Engineer: The target is a bacterial class I cytochrome c: MKKHLLLILLLSLLGGQAFAEPKHGTAESWTPVRLHAALAAMPEGDVERGAQLHAALFCASCHGERGESLSRHWPALSGQRAPYTYKMMLDYRDGLRHEDARAEMMVVLARMMTEQDMADVAAFYAAQPLPGSAPLKKGHPVNDLVRRGDPQRLITPCASCHGVEGQGGRNETPSLAGQRPEYLVRTLKAFRDNTRHNDVHQGMAQFAWDLTDEEIRALADYYTR
The starting nanobody, numbered sequentially, is: QVQLVESGGGSAQPGGSLRLSCAVSGSSFSIGPAGWFRQAPGKQRELVARIMAIDDSINYADSVKGRFTISRDNGWNTVYLQSNSLKPEDSAVYYCNVFFYNSATEAPGLYWGQGTQVTVSS

This is the structural model for those sequences.
């Protein structure tokens, strides 16, 4: 009895030393083949259960009642493409996305969700309207960068993937329309400095590499209408 | 402020049972998902079981299905993991995690307990 207590206490002390947190698991980077297979395996989402999960997981506290975000600090999720939302939840769960303290909260949450839970919330957000869309700004400083890119810096036109209005593309290419500008600035900087690297073959990281801070702010202003 | 205290760990023989408890205390909070995770030396922390406060829906890791049961008391003061038919592979530090909304700060938060060691003889 007392020897078992001492053994338990010693094991607890060893367990306390294991509190030196192991880093997030290193999942394999995405390839197009692996991503295609993962998205093909995405469960059919249940919009009503997704709405219940949105409330029960306190998503609304940061992301708004329907995912439209009432805060400068958290992204809007309403109208977001279901494959993108699903991929982001897998990336959080698997340690591919963890660029800051906000992302770390999402990591813990994603690890408590099943793939069905992820598909359900993704379906719920996709069924919501996109955040309010304002007319495109005429003569915006980054209009040429968005529409034509910059061949000198090997920057692909943003519109080729995200659309001129930021409506998103095929598969997991996210909508940017009406997103919070502070989130877009933070995210582009995270891609540029490689603290966020969950993109396939570092595609967004490569496009962000040579963006200036001024261009990043201007791109955020361009798309978050 | 929320506090989580795990208990009920210890040594067991193969085929034995342990009941882990996670005491949840504090004021001005609402609980979302609650889960039990475990971490063996050199491995990632993995989900064992989780229960949702909204509808009591439960999910288990494949490695524990049919052997472990997650539950909670009526007031969500304690979350339990009944661990039956224990195997040496179940040896790990077990952590309780709760995702909650703190009405005083009007923000969601997450909290981990200190962990409780489970050791199953080989």
């Amino acid at each position: 009895m007392k020897k078992h207590l001492l053994l338990i206490l010693l094991l607890s002390l060893l367990g306390g030393q294991a509190f030196a947190e192991p880093k997030h698991g290193t999942a394999e980077s995405w390839t197009p083949v692996r991503l295609h297979a993962a998205l093909a395996a995405m469960p059919e989402g249940d919009v009503e259960r997704g709405a219940q999960l949105h409330a029960a997981l306190f998503c609304a506290s940061c992301h708004g009642e329907r995912g439209e975000s009432l805060s400068r600090h958290w992204p809007a999720l309403s109208g977001q493409r279901a494959p993108y939302t699903y991929k982001m939840m897998l990336d959080y769960r698997d340690g591919l996305r963890h660029e800051d303290a906000r992302a770390e909260m999402m990591v813990v949450l994603a690890r408590m969700m099943t793939e069905q839970d992820m598909a359900d919330v993704a379906a719920f957000y996709a069924a919501q309207p996109l955040p309010g869309s304002a007319p495109l700004k005429k003569g915006h400083p980054v209009n040429d960068l968005v529409r034509r890119g910059d061949p000198q810096r090997l920057i692909t036109p943003c519109a080729s993937c995200h659309g001129v209005e930021g409506q998103g593309g095929r598969n997991e290419t996210p909508s940017l329309a009406g997103q919070r500008p502070e989130y877009l600035v933070r995210t582009l900087k995270a891609f540029r400095d490689n603290t966020r690297h969950n993109d396939v073959h570092q595609g967004m990281a490569q496009f962000a590499w040579d963006l200036t801070d001024e261009e990043i702010r201007a791109l955020a202003d361009y798309y978050t209408r | 402020q929320v506090q989580l205290v795990e208990s009920g760990g210890g040594s067991a023989q193969p085929g034995g049972s342990l009941r882990l408890s996670c005491a949840v205390s504090g004021s001005s909070f609402s609980i979302g998902p609650a889960g039990w995770f475990r971490q063996a030396p050199g491995k990632q922390r993995e989900l064992v079981a989780r229960i949702m406060a909204i509808d009591d829906s439960i999910n288990y890791a494949d490695s524990v299905k049919g052997r472990f049961t997650i539950s909670r008391d009526n007031g969500w003061n304690t979350v339990y993991l009944q661990s039956n038919s224990l195997k040496p592979e179940d040896s790990a530090v077990y952590y309780c995690n709760v995702f909650f909304y703190n009405s005083a700060t009007e923000a969601p938060g997450l909290y981990w307990g200190q962990g409780t060691q489970v050791t199953v003889s080989s």
Where do they meet?

Analyst: On a largely helical patch, where the target's hydrophobic Leu57, Phe58, Met105, Val108, Leu109 and Met112 lie near its charged Arg49 and Asp117. Structures and effects here all come from a prediction model's assessment of the interface, not from measurement. Each variant is compared with the template, the best design so far.

Engineer: What comes of swapping the binder's Pro33 to Val, Ser57 to Thr, Phe100 to Tyr and Tyr101 to Leu?

Analyst: Predicted affinity rises, making this the template. Val33 in CDR1 keeps proline's contacts with target Leu57 and Met112, while Leu101 retains target Phe58 but loses Ser61. The other two remain peripheral, so the contacts don't explain the gain.

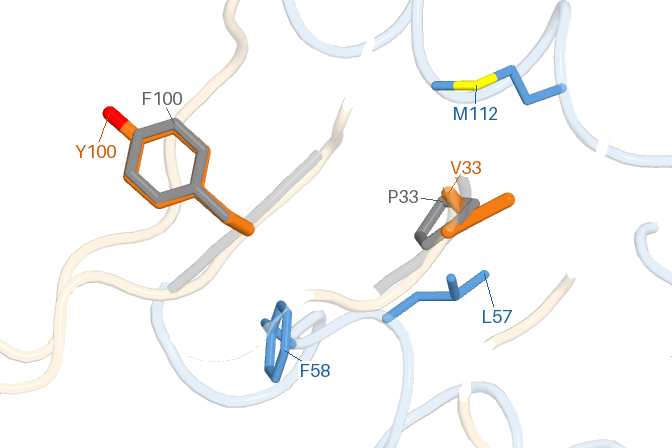
Pro33 to Val and Phe100 to Tyr near target Leu57, Phe58 and Met112, overlaid on the new pose, with old side chains gray, new ones orange and target residues blue. Dashes in these pictures mark polar contacts in a single prediction; the description keeps to bonds found in a majority of the models.

Engineer: And Ala107 to Phe with Leu110 to Ser, in CDR3?

Analyst: The modelled interface improves greatly, and both carry forward. Alanine had no steady partner, whereas Phe107 reaches the target's Cys62 and Trp74. Ser110 loosens contact with target Val108, so the ring's added hydrophobic contact is the likelier cause, though neither swap is isolated.

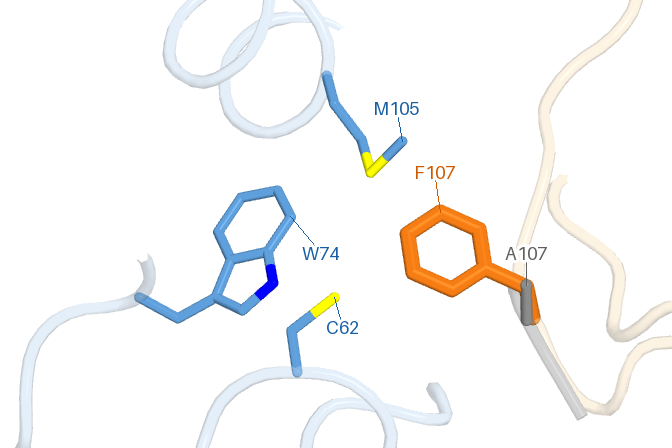
Ala107 to Phe beside target Cys62, Trp74 and Met105.

Engineer: Ser30 to Asp, Gly32 to Leu, Arg50 to Tyr and Tyr100 to Phe?

Analyst: That variant is far less likely to bind, by the model, which cannot place it reliably. In the template, CDR2's Arg50 forms a salt bridge with target Asp117 and hydrogen-bonds to the backbone of target Met112. Tyrosine lacks the charge, but the three peripheral swaps could also contribute.

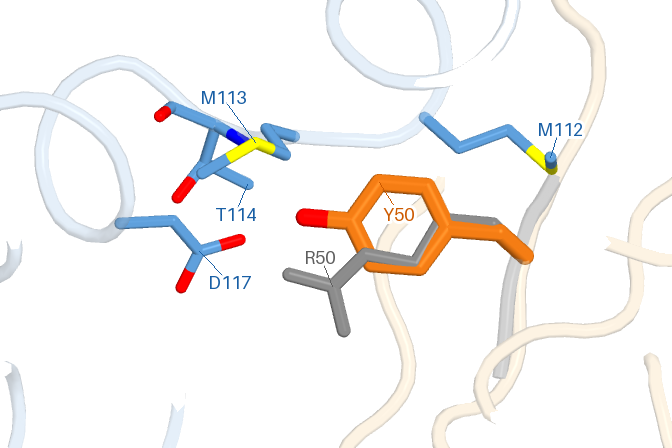
Arg50 to Tyr, overlaid on the template's pose, near target Met112 and Asp117.

Engineer: What about the binder's Thr57 to Asp alone?

Analyst: Predicted affinity falls sharply. Threonine only grazed the target's Arg49. Aspartate forms a salt bridge with it but also approaches the target's Asp117, and that repulsion may outweigh the new pairing.

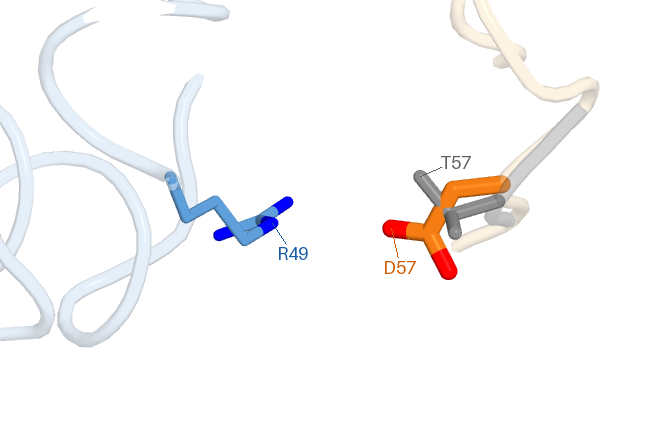
Thr57 to Asp beside target Arg49.

Engineer: Phe99 to Met, in CDR3?

Analyst: It underperforms in silico. The ring rested against the target's Phe58, Met105 and Leu109, and methionine keeps only Leu109. A slim, flexible chain seems to cover this broad patch less well.

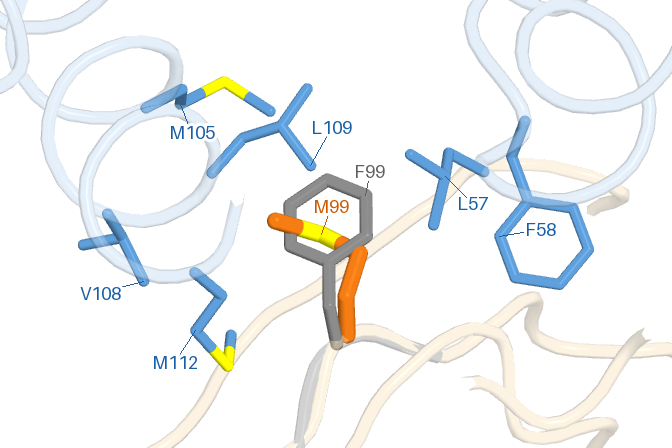
Phe99 to Met among target Phe58, Met105 and Leu109.

Engineer: And Phe99 to Trp?

Analyst: Predicted affinity is higher, and Trp99 joins the template. It keeps all three partners, adds target Leu57 and hydrogen-bonds to that residue's backbone. The larger ring and its NH donor plausibly both help. Elsewhere, binder Arg45 gains contacts with target Pro22 and Arg111, and binder Glu106 a backbone hydrogen bond with target Ser61.

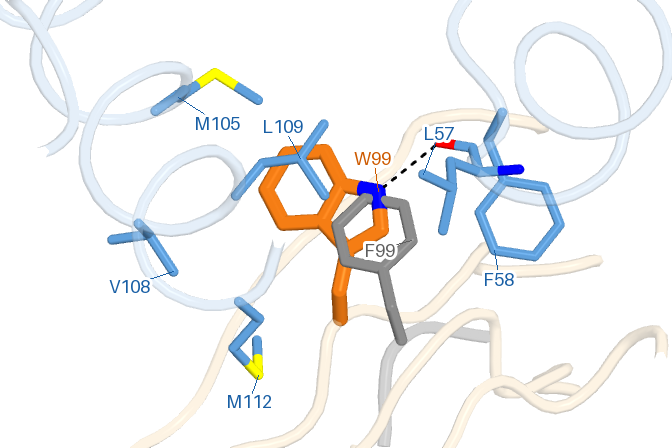
Phe99 to Trp among target Leu57, Phe58, Met105 and Leu109.

Engineer: Val33 to Ala, Trp99 to Phe, Glu106 to Gly and Phe107 to Leu?

Analyst: The modelled interface deteriorates badly. Ala33 hardly reaches target Leu57 and Met112, Phe99 loses target Leu57 and Met105, and Leu107 merely brushes target Trp74. Gly106 preserves the backbone bond. Shrinking three hydrophobic side chains together probably leaves too little packing.

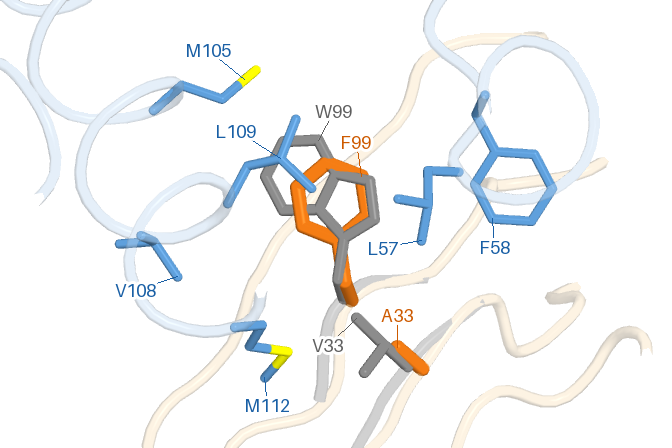
Trp99 to Phe and Val33 to Ala near target Leu57, Met105 and Met112.

Engineer: How do Met52 to Leu and Asn59 to Leu fare in CDR2?

Analyst: Predicted affinity is much lower. Methionine nestled against the target's Leu53 and Leu57, which the shorter, branched leucine only skims. Position 59 still meets target Thr114, so lost reach at 52 is the more visible suspect.

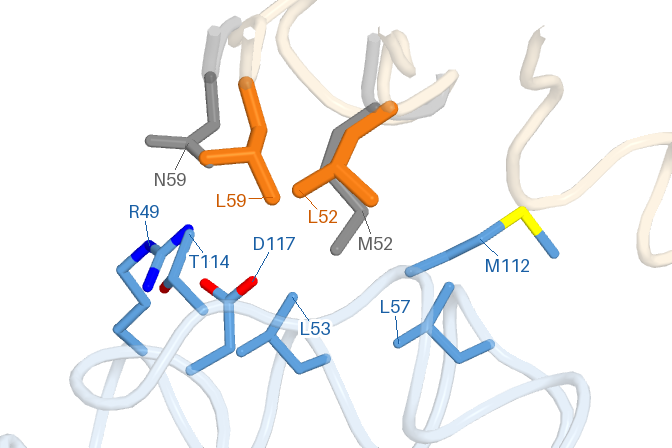
Met52 to Leu and Asn59 to Leu near target Leu53, Leu57 and Thr114.

Engineer: Ile31 to Phe, Ile54 to Asp, Asn97 to Val and Trp99 to Ile?

Analyst: It underperforms severely in silico, with no dependable placement. The swaps remove the tryptophan ring and put a charge where Ile54 lay against target Gln52 and Ala56. Either could hurt, but the effects can't be separated.

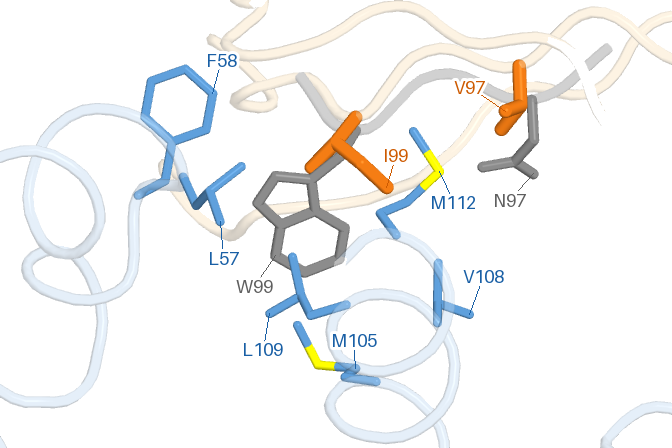
Trp99 to Ile and Asn97 to Val near target Leu57, Val108 and Met112.

Engineer: Ile54 to Tyr, Asn97 to Phe, Glu106 to Tyr and Pro108 to Asn?

Analyst: Predicted affinity drops steeply. Tyr54 and Asn108 gain hydrogen bonds to target Gln52 and Phe58, respectively, and Phe97 meets target Met112. But the binder shifts, losing Glu106's bond to target Ser61, Pro108's contact with target Cys62 and Val33's with target Leu57. The new contacts apparently don't compensate.

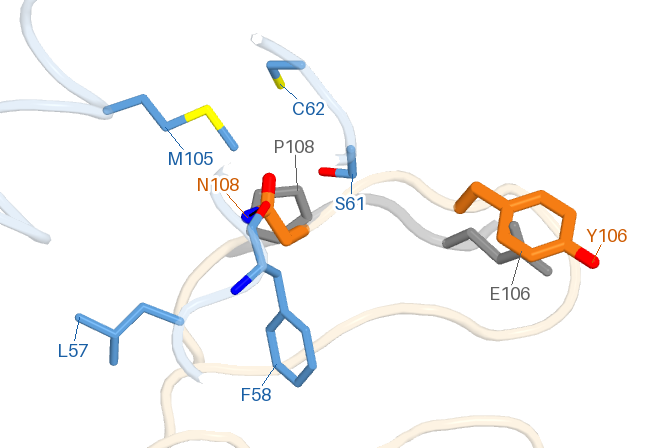
Pro108 to Asn and Glu106 to Tyr near target Phe58, Ser61 and Cys62.

Engineer: Ile31 to Val, Arg50 to Gln, Leu101 to Tyr and Ser110 to Phe?

Analyst: By the model, this is much less likely to bind. Gln50 keeps the hydrogen bond to target Met112 and escapes repulsion from target Arg49, but forfeits the salt bridge to target Asp117. Phe110 adds contact with target Met112, while binder Phe37 loses target Arg111. The missing charge is a plausible cause among several.

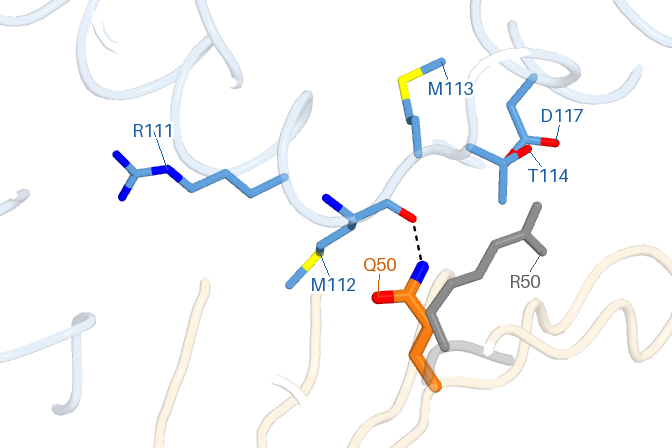
Arg50 to Gln near target Met112 and Asp117.

Engineer: What about just Val33 to Ala and Trp99 to Phe?

Analyst: The modelled interface deteriorates markedly. Phe99 gives up target Leu57 and the hydrogen bond, while Ala33 withdraws from target Leu57 and Met112. Since the earlier step between Phe99 and Trp99 was smaller, alanine probably adds its own cost.

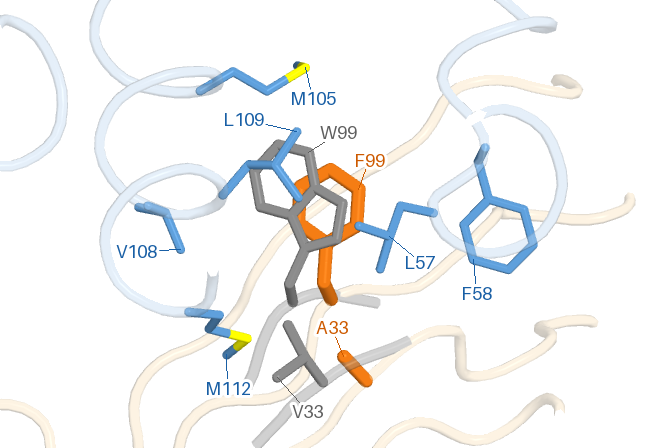
Trp99 to Phe and Val33 to Ala near target Leu57, Phe58 and Met112.

Engineer: Ser30 to Thr, Ala34 to Ser, Gly35 to Asp and Asn97 to Ser?

Analyst: Predicted affinity is far lower, and the binding position is uncertain. All four original residues touched the target only lightly. Asp35 may force a charge beside the target's hydrophobic Met112, but no contacts confirm that.

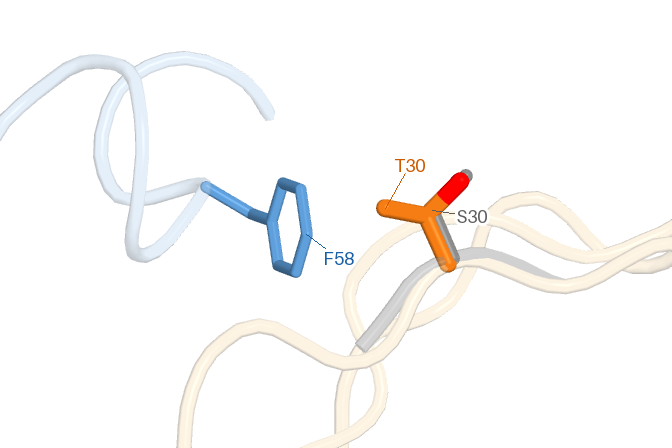
Ser30 to Thr, overlaid on the template's pose, beside target Phe58.

Engineer: Gly35 to Phe with Ser110 to Gly?

Analyst: This underperforms heavily in silico, without a trustworthy pose. Gly110 removes the side chain that meets target Val108 in this template, and a ring at 35 may not fit beside target Met112.

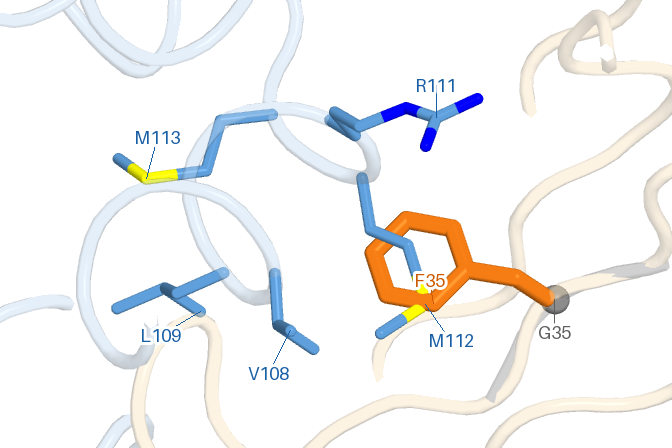
Gly35 to Phe, overlaid on the template's pose, near target Val108 and Met112.

Engineer: Phe107 to Gly with Ser110 to Thr?

Analyst: Predicted affinity falls. Thr110 maintains contact with target Val108, but Gly107 abandons target Cys62, Trp74 and Met105, and binder Glu106 loses its backbone bond. That points toward the missing ring.

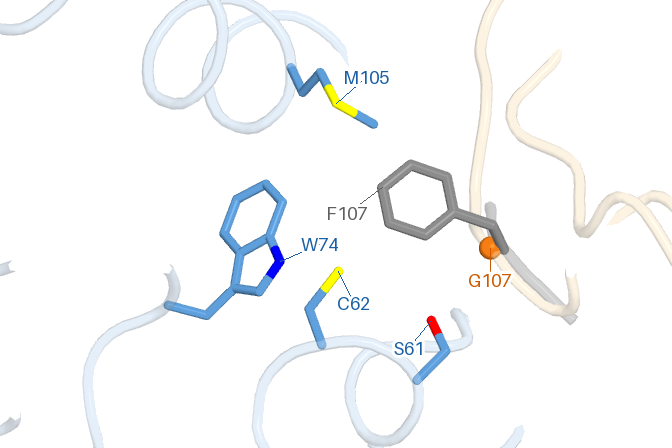
Phe107 to Gly near target Cys62, Trp74 and Met105.

Engineer: Trp99 to Phe, Tyr100 to Phe, Phe107 to Gln and Ser110 to Val?

Analyst: The model makes it far less likely to bind. Polar Gln107 finds no stable partner, and Phe99 loses target Leu57, while contacts at 100 and 110 hold. Weakening both aromatic anchors probably explains the drop.

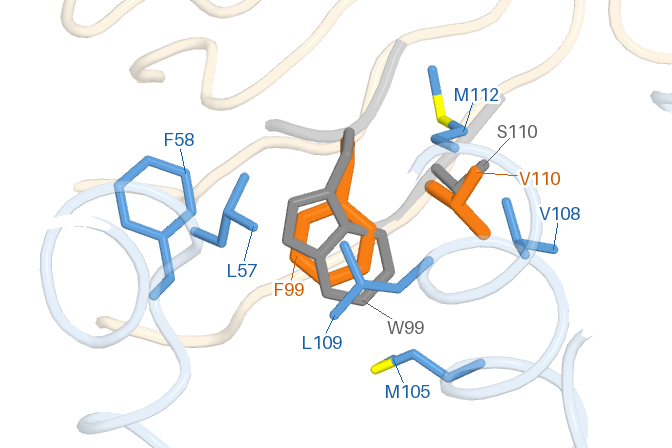
Trp99 to Phe and Ser110 to Val near target Leu57, Phe58 and Val108.

Engineer: Gly35 to Glu by itself?

Analyst: Predicted affinity plunges, and no convincing pose emerges. Glycine only brushed target Met112, yet this swap alone is enough. With aspartate and phenylalanine also appearing in poorly placed variants, the position may lack room for a sizeable side chain.

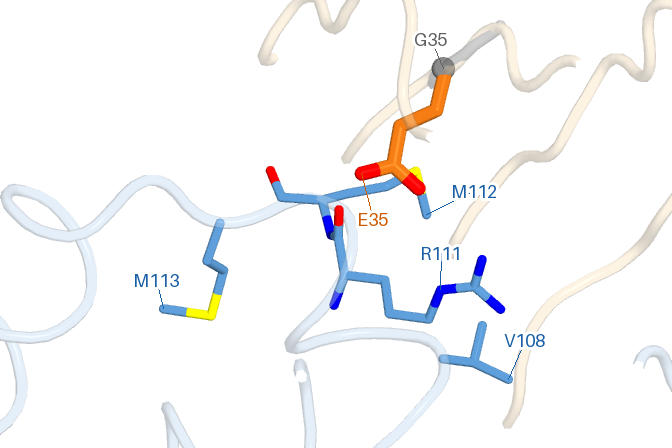
Gly35 to Glu, overlaid on the template's pose, near target Arg111 and Met112.

Engineer: Which design comes out best overall?

Analyst: The template carrying Val33, Thr57, Trp99, Tyr100, Leu101, Phe107 and Ser110. Its modelled interface is confident, and it far outperforms the start in silico: QVQLVESGGGSAQPGGSLRLSCAVSGSSFSIGVAGWFRQAPGKQRELVARIMAIDDTINYADSVKGRFTISRDNGWNTVYLQSNSLKPEDSAVYYCNVWYLNSATEFPGSYWGQGTQVTVSS

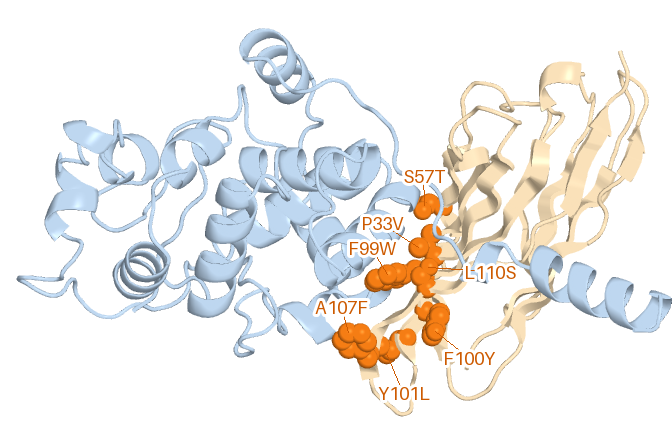
The final complex, with the target pale blue, the binder pale orange and side chains that differ from the start as orange spheres.

Engineer: So what does this target want from a binder?

Analyst: The predictions favor two aromatic anchors in CDR3. Trp99 covers the target's Leu57, Phe58, Met105 and Leu109 and donates a backbone hydrogen bond, while Phe107 meets the target's Cys62, Trp74 and Met105. Grouped swaps also suggest keeping Val33 against target Leu57 and Met112, Met52 reaching target Leu53, and positively charged Arg50 opposite target Asp117.

The predictions argue against shrinking those hydrophobic contacts, putting aspartate at binder position 57, or adding bulk or charge at Gly35. A new salt bridge or hydrogen bond appears worthwhile only when it suits the neighbouring charges and preserves the packing.